# Swapping side chains on a minibinder for Helicobacter GTP cyclohydrolase

Target, GTP cyclohydrolase from Helicobacter: MKLFVCIVNYIKPLDKVEEVLPLHRAYLQECYNKGFLLASGPKNPRDGGLIIGKFKDKQEAILFSKNDPFCQKDIAEYDIIEFDAVLHSSHLNAFLS

Starting design, an 80-residue minibinder: MLETFKAEEGNIDVWLFYDRDTGRLSVYVFDVKTKELAGVKAKNVSLETAKKIAKNLAEKLKKEGSISKEDVKEIIKEAQ

Folding the sequences together gives this model.
Amino acid sequence: MKLFVCIVNYIKPLDKVEEVLPLHRAYLQECYNKGFLLASGPKNPRDGGLIIGKFKDKQEAILFSKNDPFCQKDIAEYDIIEFDAVLHSSHLNAFLS
Amino acid sequence: MLETFKAEEGNIDVWLFYDRDTGRLSVYVFDVKTKELAGVKAKNVSLETAKKIAKNLAEKLKKEGSISKEDVKEIIKEAQ
């Protein structure tokens, strides 16, 4: 499993984002329940959001992004960045194991 | 990764998320006008049963133009 930062870029006004937000959050909660997401939330300033998680590879991260209601309804586009946790808090040991 | 099935009619979105690894299934009924979201969960669901549930949800939504939480529970129960 590899670590990814997903930048969620809104391509619609915030009122359209708000219309889909409950579905987006339900999707993310199902992903949290499956155990591959670490943290997510809106950016400041709120022109998008950020999602941190683990995936087998970039192709699985891309598939995750395409299944997001934000992508399915053309609310947002993802930038997906793989990184190596060369240094990390011990609080992440269970997530990374 | 979750498998996703969806159906839409009018202001109603129905989304089904299925976890093939665990057999967990979640159905969300979302009203885009009122912003209300209702969820129904099930476990020990096979992929074939999940596809049957998704089909029956879509058919009921298209035929009736709406679908309640109780309708979702009944569809899940009858498919299992």

The target's site is helical, spanning parts of E18–K34 and E60–K73, and the binder faces it with strands and loops. All structures and binding effects here come from computer prediction, not laboratory testing. Each candidate is compared with the reference, the best design so far.

## 1. L2K

Q: Binder L2, in a loop, rests against target E30, C31 and K34. Is predicted binding stronger or weaker with L2K?

A: Far weaker. The model cannot place this candidate reliably. A positive charge probably suits the patch beside target C31 and K34 poorly.

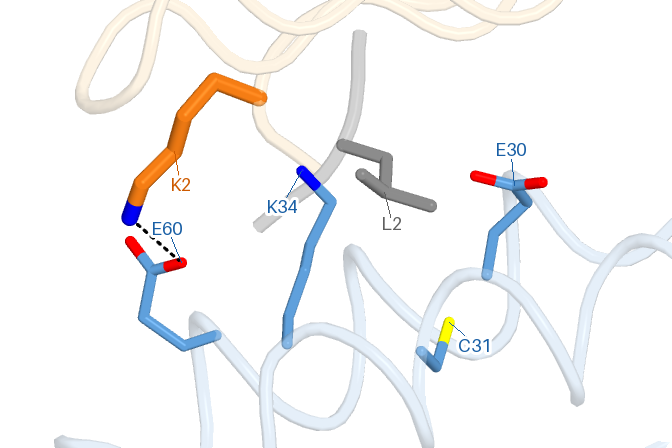
L2K near target E30, C31, K34 and E60, with the old side chain gray, the new one orange and target residues blue. Throughout, dashed lines are the polar contacts of just the one model drawn; some don't hold up in repeat predictions, and the text doesn't count them.

## 2. T4V

Q: Binder T4, on strand 1, grazes target N67. Does T4V make a stronger or weaker predicted binder?

A: A stronger one, and it becomes the reference. Valine settles against target N67, and binder M1 reaches target E60. Trading a hydroxyl for a methyl probably improves the nonpolar fit.

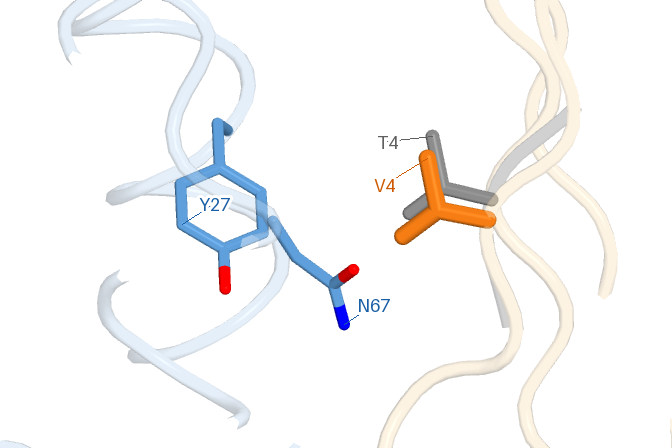
T4V near target Y27 and N67.

## 3. I67L

Q: Binder I67, in a loop, makes no lasting target contact. My colleague expects I67L to weaken binding. Does the model agree?

A: No, predicted binding is comparable, and the reference stays. Leucine also makes no lasting contact, and binder M1's loss of contact with target L63 appears to cost little.

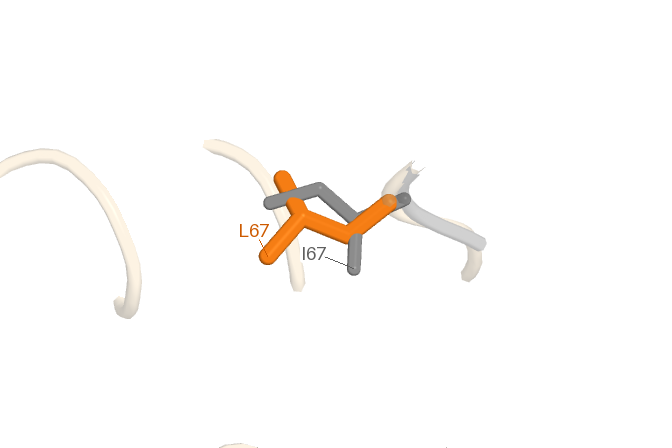
I67L, with no target residue close enough to draw.

## 4. D19T

Q: Binder D19, on strand 2, lies against target K34 and forms a salt bridge with it. D19T would impair recognition: true?

A: True, predicted recognition is severely impaired. Threonine still touches the lysine but cannot pair with its charge, which likely explains the drop.

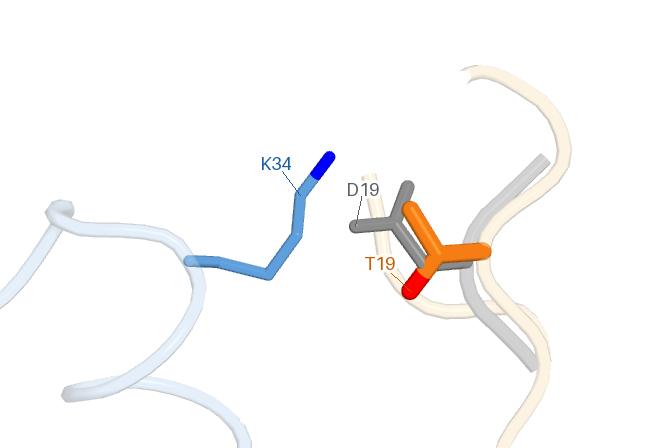
D19T near target K34.

## 5. Y28R

Q: Binder Y28, on strand 3, covers target A26 and E30 and hydrogen-bonds to the latter. Say we introduce Y28R: gain, loss or no real change?

A: A large predicted loss, with no dependable bound arrangement. Arginine could in principle pair with glutamate, but probably cannot replace the ring's fit against the helix.

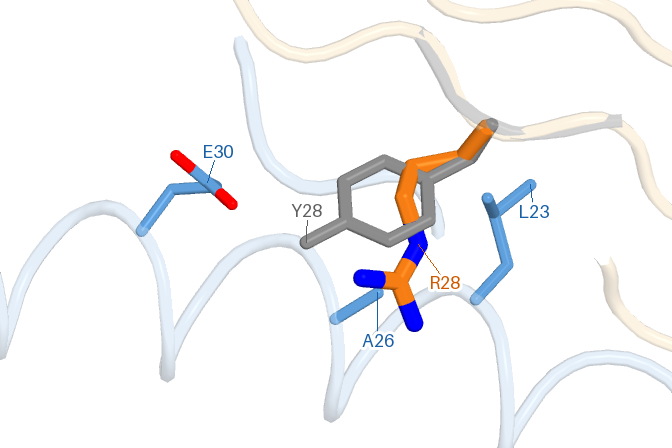
Y28R laid onto the reference's pose, near target L23, A26 and E30.

## 6. S26R

Q: Binder S26, on strand 3, hydrogen-bonds to target E30. Is predicted binding stronger or weaker with S26R?

A: About equal, so serine stays. Arginine contacts target E30 and forms a salt bridge, while binder K41 loses its own bridge to that glutamate. The exchange seems to cancel out.

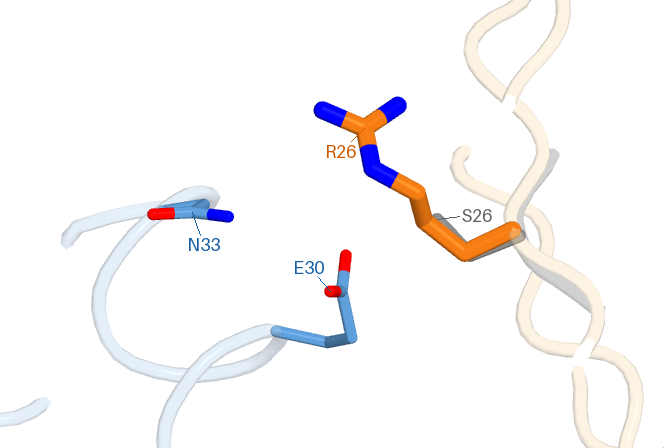
S26R near target E30 and N33.

## 7. F30Y

Q: Binder F30, on strand 3, sits against target E19, P22 and L23. Does F30Y make a stronger or weaker predicted binder?

A: A stronger one, and it becomes the reference. Tyrosine keeps the contacts with target P22 and L23 and adds a hydrogen bond to target E19's backbone, the likely benefit. Binder D13 gains contact with target L23, while binder K35 leaves target E19.

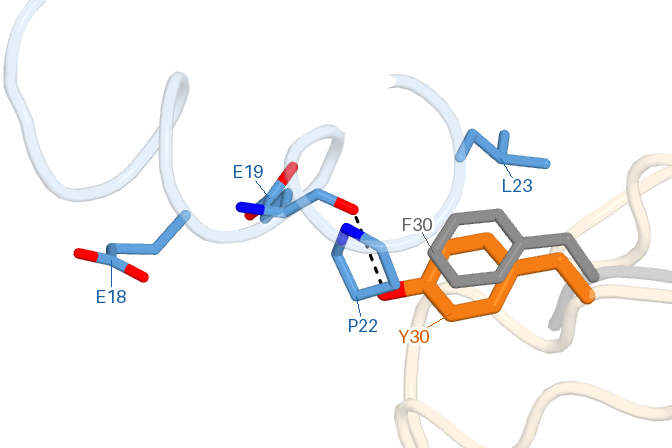
F30Y near target E18, E19, P22 and L23.

## 8. V32I

Q: Binder V32, in a loop, only brushes target E19. Is my colleague justified in expecting poorer binding from V32I?

A: No, predicted binding is similar, and valine stays. The larger isoleucine makes fuller contact with target E19, apparently to little effect.

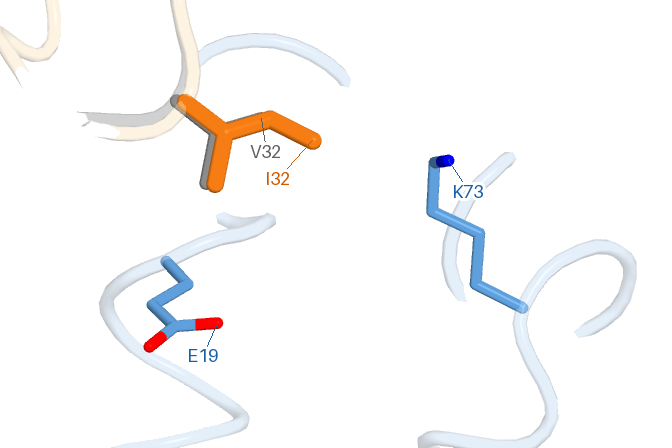
V32I near target E19 and K73.

## 9. Y30R

Q: Binder Y30 bonds to target E19's backbone and leans on target P22 and L23. Y30R would impair recognition: true?

A: True, and the predicted damage is large. No reliable pose emerges. A flexible, charged side chain is probably a poor cover for nonpolar proline and leucine.

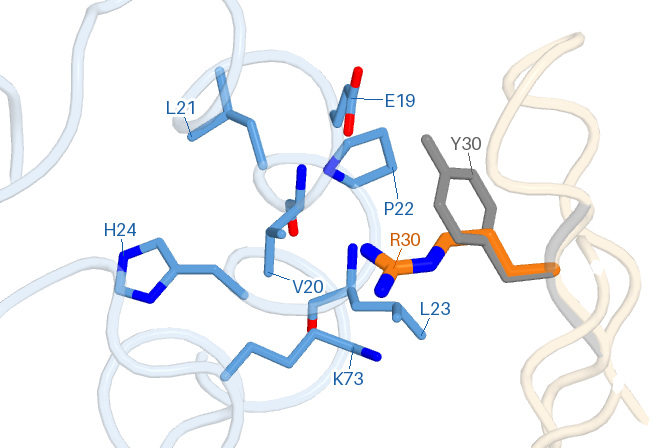
Y30R laid onto the reference's pose, near target residues including E19, P22 and L23.

## 10. V4T

Q: Binder V4 rests on target N67. Say we restore threonine with V4T: gain, loss or no real change?

A: A predicted loss. Threonine hydrogen-bonds to target N67 and its backbone. Binder M1 gains target F36, and binder L2 gains target Y27 and a backbone hydrogen bond to target N67. These additions do not explain the decline, though polar groups must give up water to form such bonds.

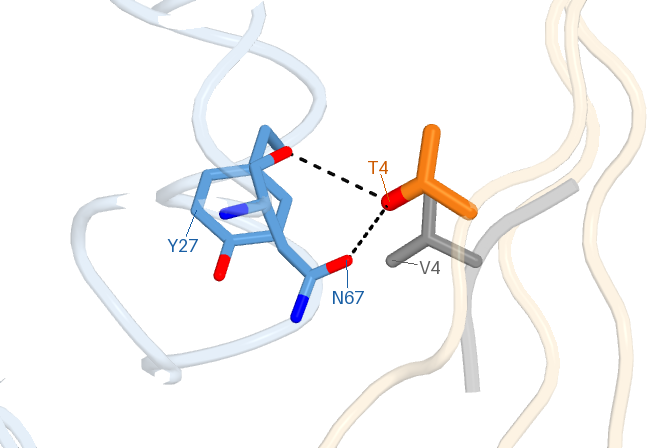
V4T near target Y27 and N67.

## 11. L2Y

Q: Binder L2 nestles against target E30, C31 and K34. Is predicted binding stronger or weaker with L2Y?

A: Far weaker. Tyrosine touches target E30 and K34 and hydrogen-bonds to target E30, backbone included, but loses target C31. Its own backbone bonds to target N67, and binder Y30 gains contact with target E19. As with lysine, the loss of leucine's nonpolar shape may be what counts.

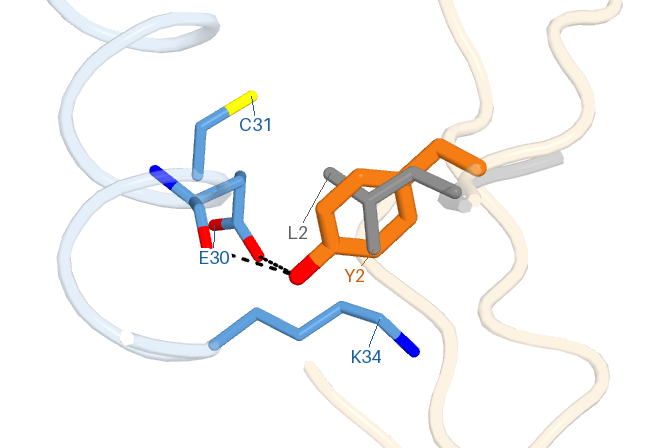
L2Y near target E30, C31 and K34.

## 12. D19Q

Q: Binder D19 touches target K34 and pairs with its charge. Does D19Q make a stronger or weaker predicted binder?

A: A much weaker one. Glutamine keeps the contact without the salt bridge, and binder L2 trades target C31 for target Y27. Both neutral replacements fare badly, suggesting that the negative charge matters.

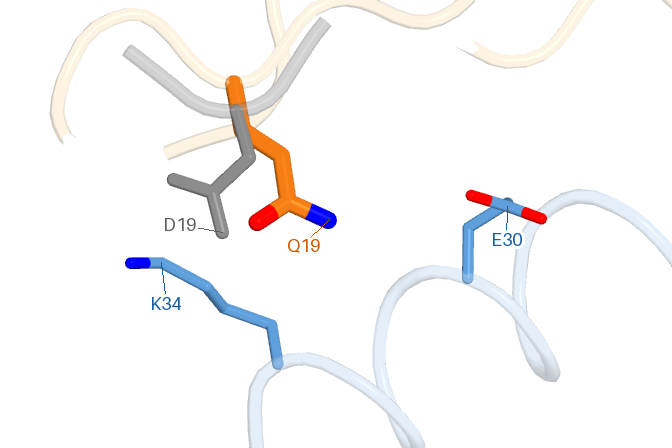
D19Q near target E30 and K34.

## 13. L2H

Q: Binder L2 contacts target E30, C31 and K34. My colleague thinks L2H binds more poorly. Does the prediction agree?

A: Yes, predicted binding is far poorer. Histidine keeps all those neighbours and adds a backbone hydrogen bond to target N67, so the contacts alone offer no explanation. A preference for a nonpolar, aliphatic side chain would fit every swap tried here.

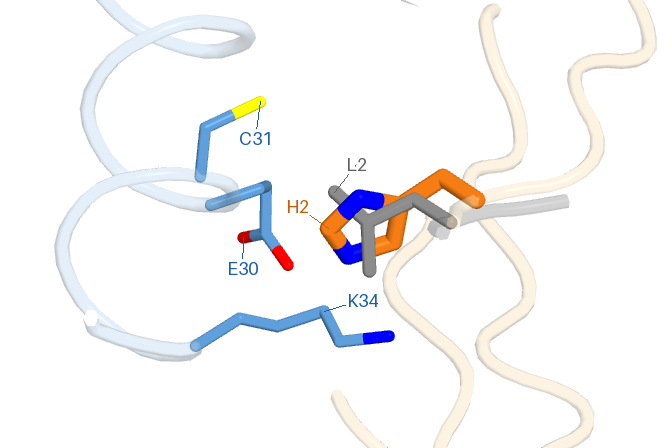
L2H near target E30, C31 and K34.

## 14. Y28Q

Q: Binder Y28 lies over target A26 and E30, hydrogen-bonding to the glutamate. Y28Q would impair recognition: true?

A: True, predicted recognition falls sharply, and the model finds no trustworthy placement. Glutamine can donate hydrogen bonds, but that ability seems insufficient without the broad ring.

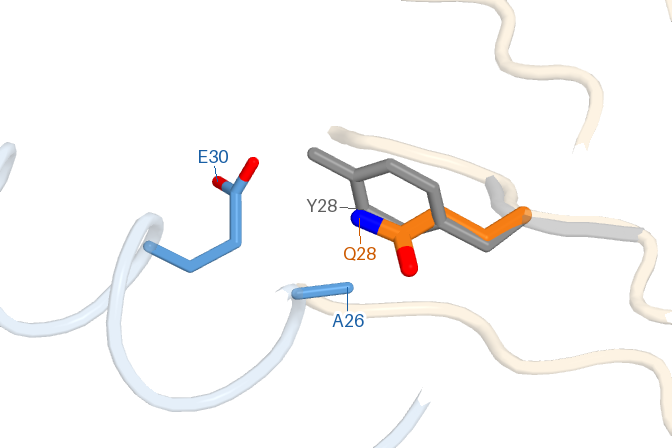
Y28Q laid onto the reference's pose, near target A26 and E30.

## 15. K6P

Q: Binder K6, on strand 1, lies against target Q72. Say we introduce K6P: gain, loss or no real change?

A: A predicted gain, making this the reference. Proline hardly reaches target Q72, while binder L2's backbone gains a hydrogen bond to target N67. That bond also appears in losing candidates, so it is an incomplete explanation. Proline may help by restricting the local backbone.

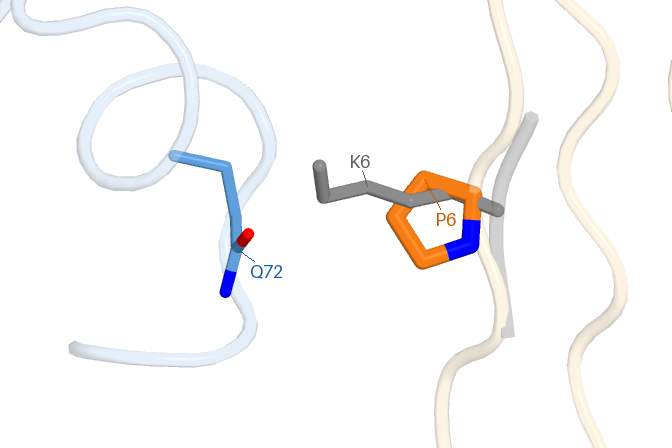
K6P near target Q72.

## 16. D21E

Q: Binder D21, in a loop, forms a salt bridge with target K34. Is predicted binding stronger or weaker with D21E?

A: Neither, so aspartate stays. Glutamate preserves the bridge, and the loop seems to accommodate its extra length.

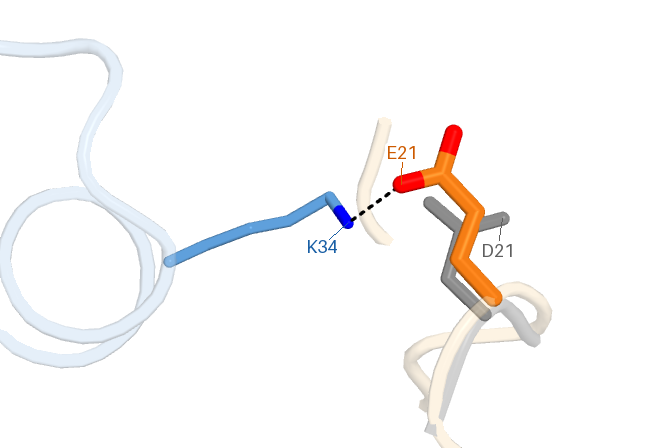
D21E near target K34.

## 17. Y28L

Q: Binder Y28 contacts target A26 and both touches and hydrogen-bonds to target E30. Does Y28L make a stronger or weaker predicted binder?

A: A weaker one. Leucine keeps target A26 but loses target E30, and binder K41's salt bridge to that glutamate disappears. Nonpolar bulk apparently does only part of tyrosine's job.

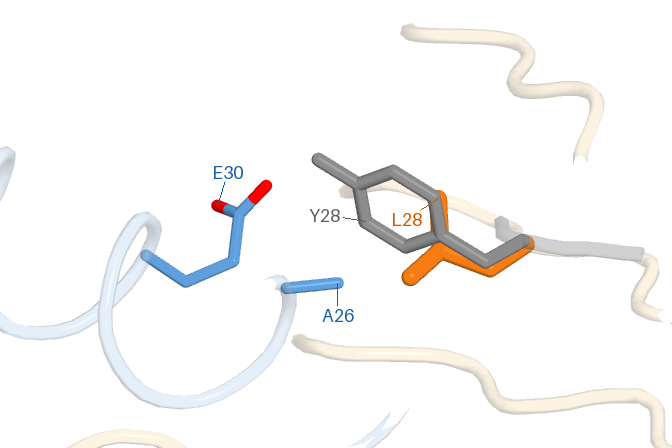
Y28L near target A26 and E30.

## 18. Y30F

Q: Binder Y30 covers target P22 and L23 and bonds to target E19's backbone. Is my colleague justified in expecting poorer binding from Y30F?

A: Yes, predicted binding is poorer. Phenylalanine touches the same residues without the hydrogen bond, which again points to the hydroxyl's value.

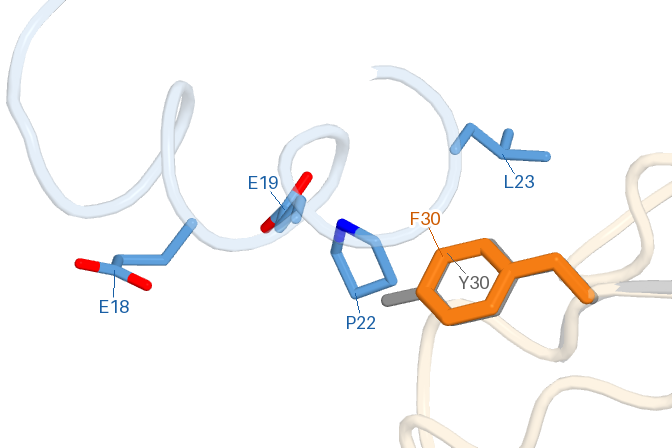
Y30F near target E18, E19, P22 and L23.

## 19. Y30Q

Q: Binder Y30 sets its ring on target P22 and L23 and bonds to target E19's backbone. Y30Q would impair recognition: true?

A: True, according to the prediction. Glutamine bonds to the backbones of target E19 and L23 and touches target P22, but loses the nonpolar contact with target L23. Contacts also shift at binder L2, V32, K35 and L37. This position appears to need ring and hydroxyl together.

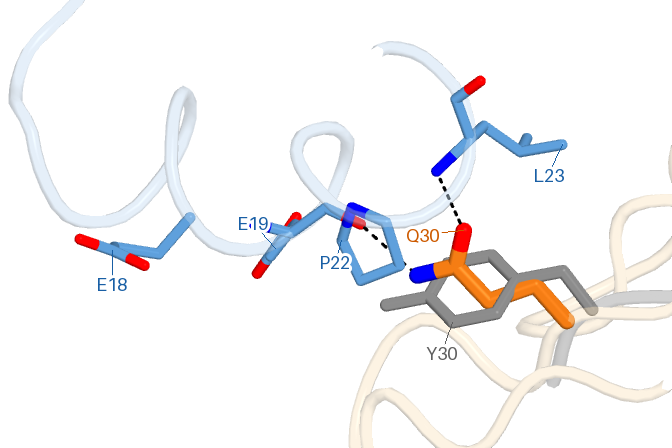
Y30Q near target E18, E19, P22 and L23.

## What this target wants

The best design comes from candidate 15 and carries T4V, F30Y and K6P. It is predicted to bind far better than the start, with a confidently modelled interface.

Final design: MLEVFPAEEGNIDVWLFYDRDTGRLSVYVYDVKTKELAGVKAKNVSLETAKKIAKNLAEKLKKEGSISKEDVKEIIKEAQ

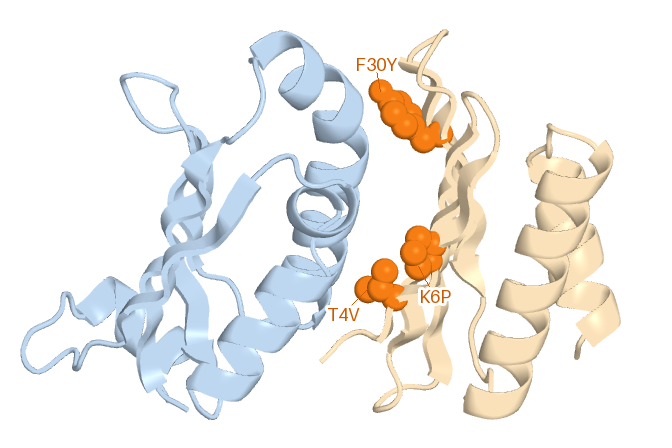
The final complex, with the target pale blue, the binder pale orange and side chains that differ from the start as orange spheres.

The predictions favor tyrosine at binder positions 28 and 30, each combining ring contact with a hydrogen bond, to target E30 and target E19's backbone respectively. They also favor leucine at binder 2 beside target C31, valine at binder 4 against target Y27 and N67, proline at binder 6, and aspartate at binder 19 opposite target K34.

Binder W15 and F17 cover target L23, P69, Q72, Y27 and E30, while binder E8 and D13 pair with target K73, though none of these was varied. The swaps at binder 21, 26, 32 and 67 make little predicted difference.

The predictions argue against charged or polar-ring replacements for binder L2, neutralizing binder D19, or giving up either tyrosine. They also show that added hydrogen bonds need not make up for a poorer nonpolar fit.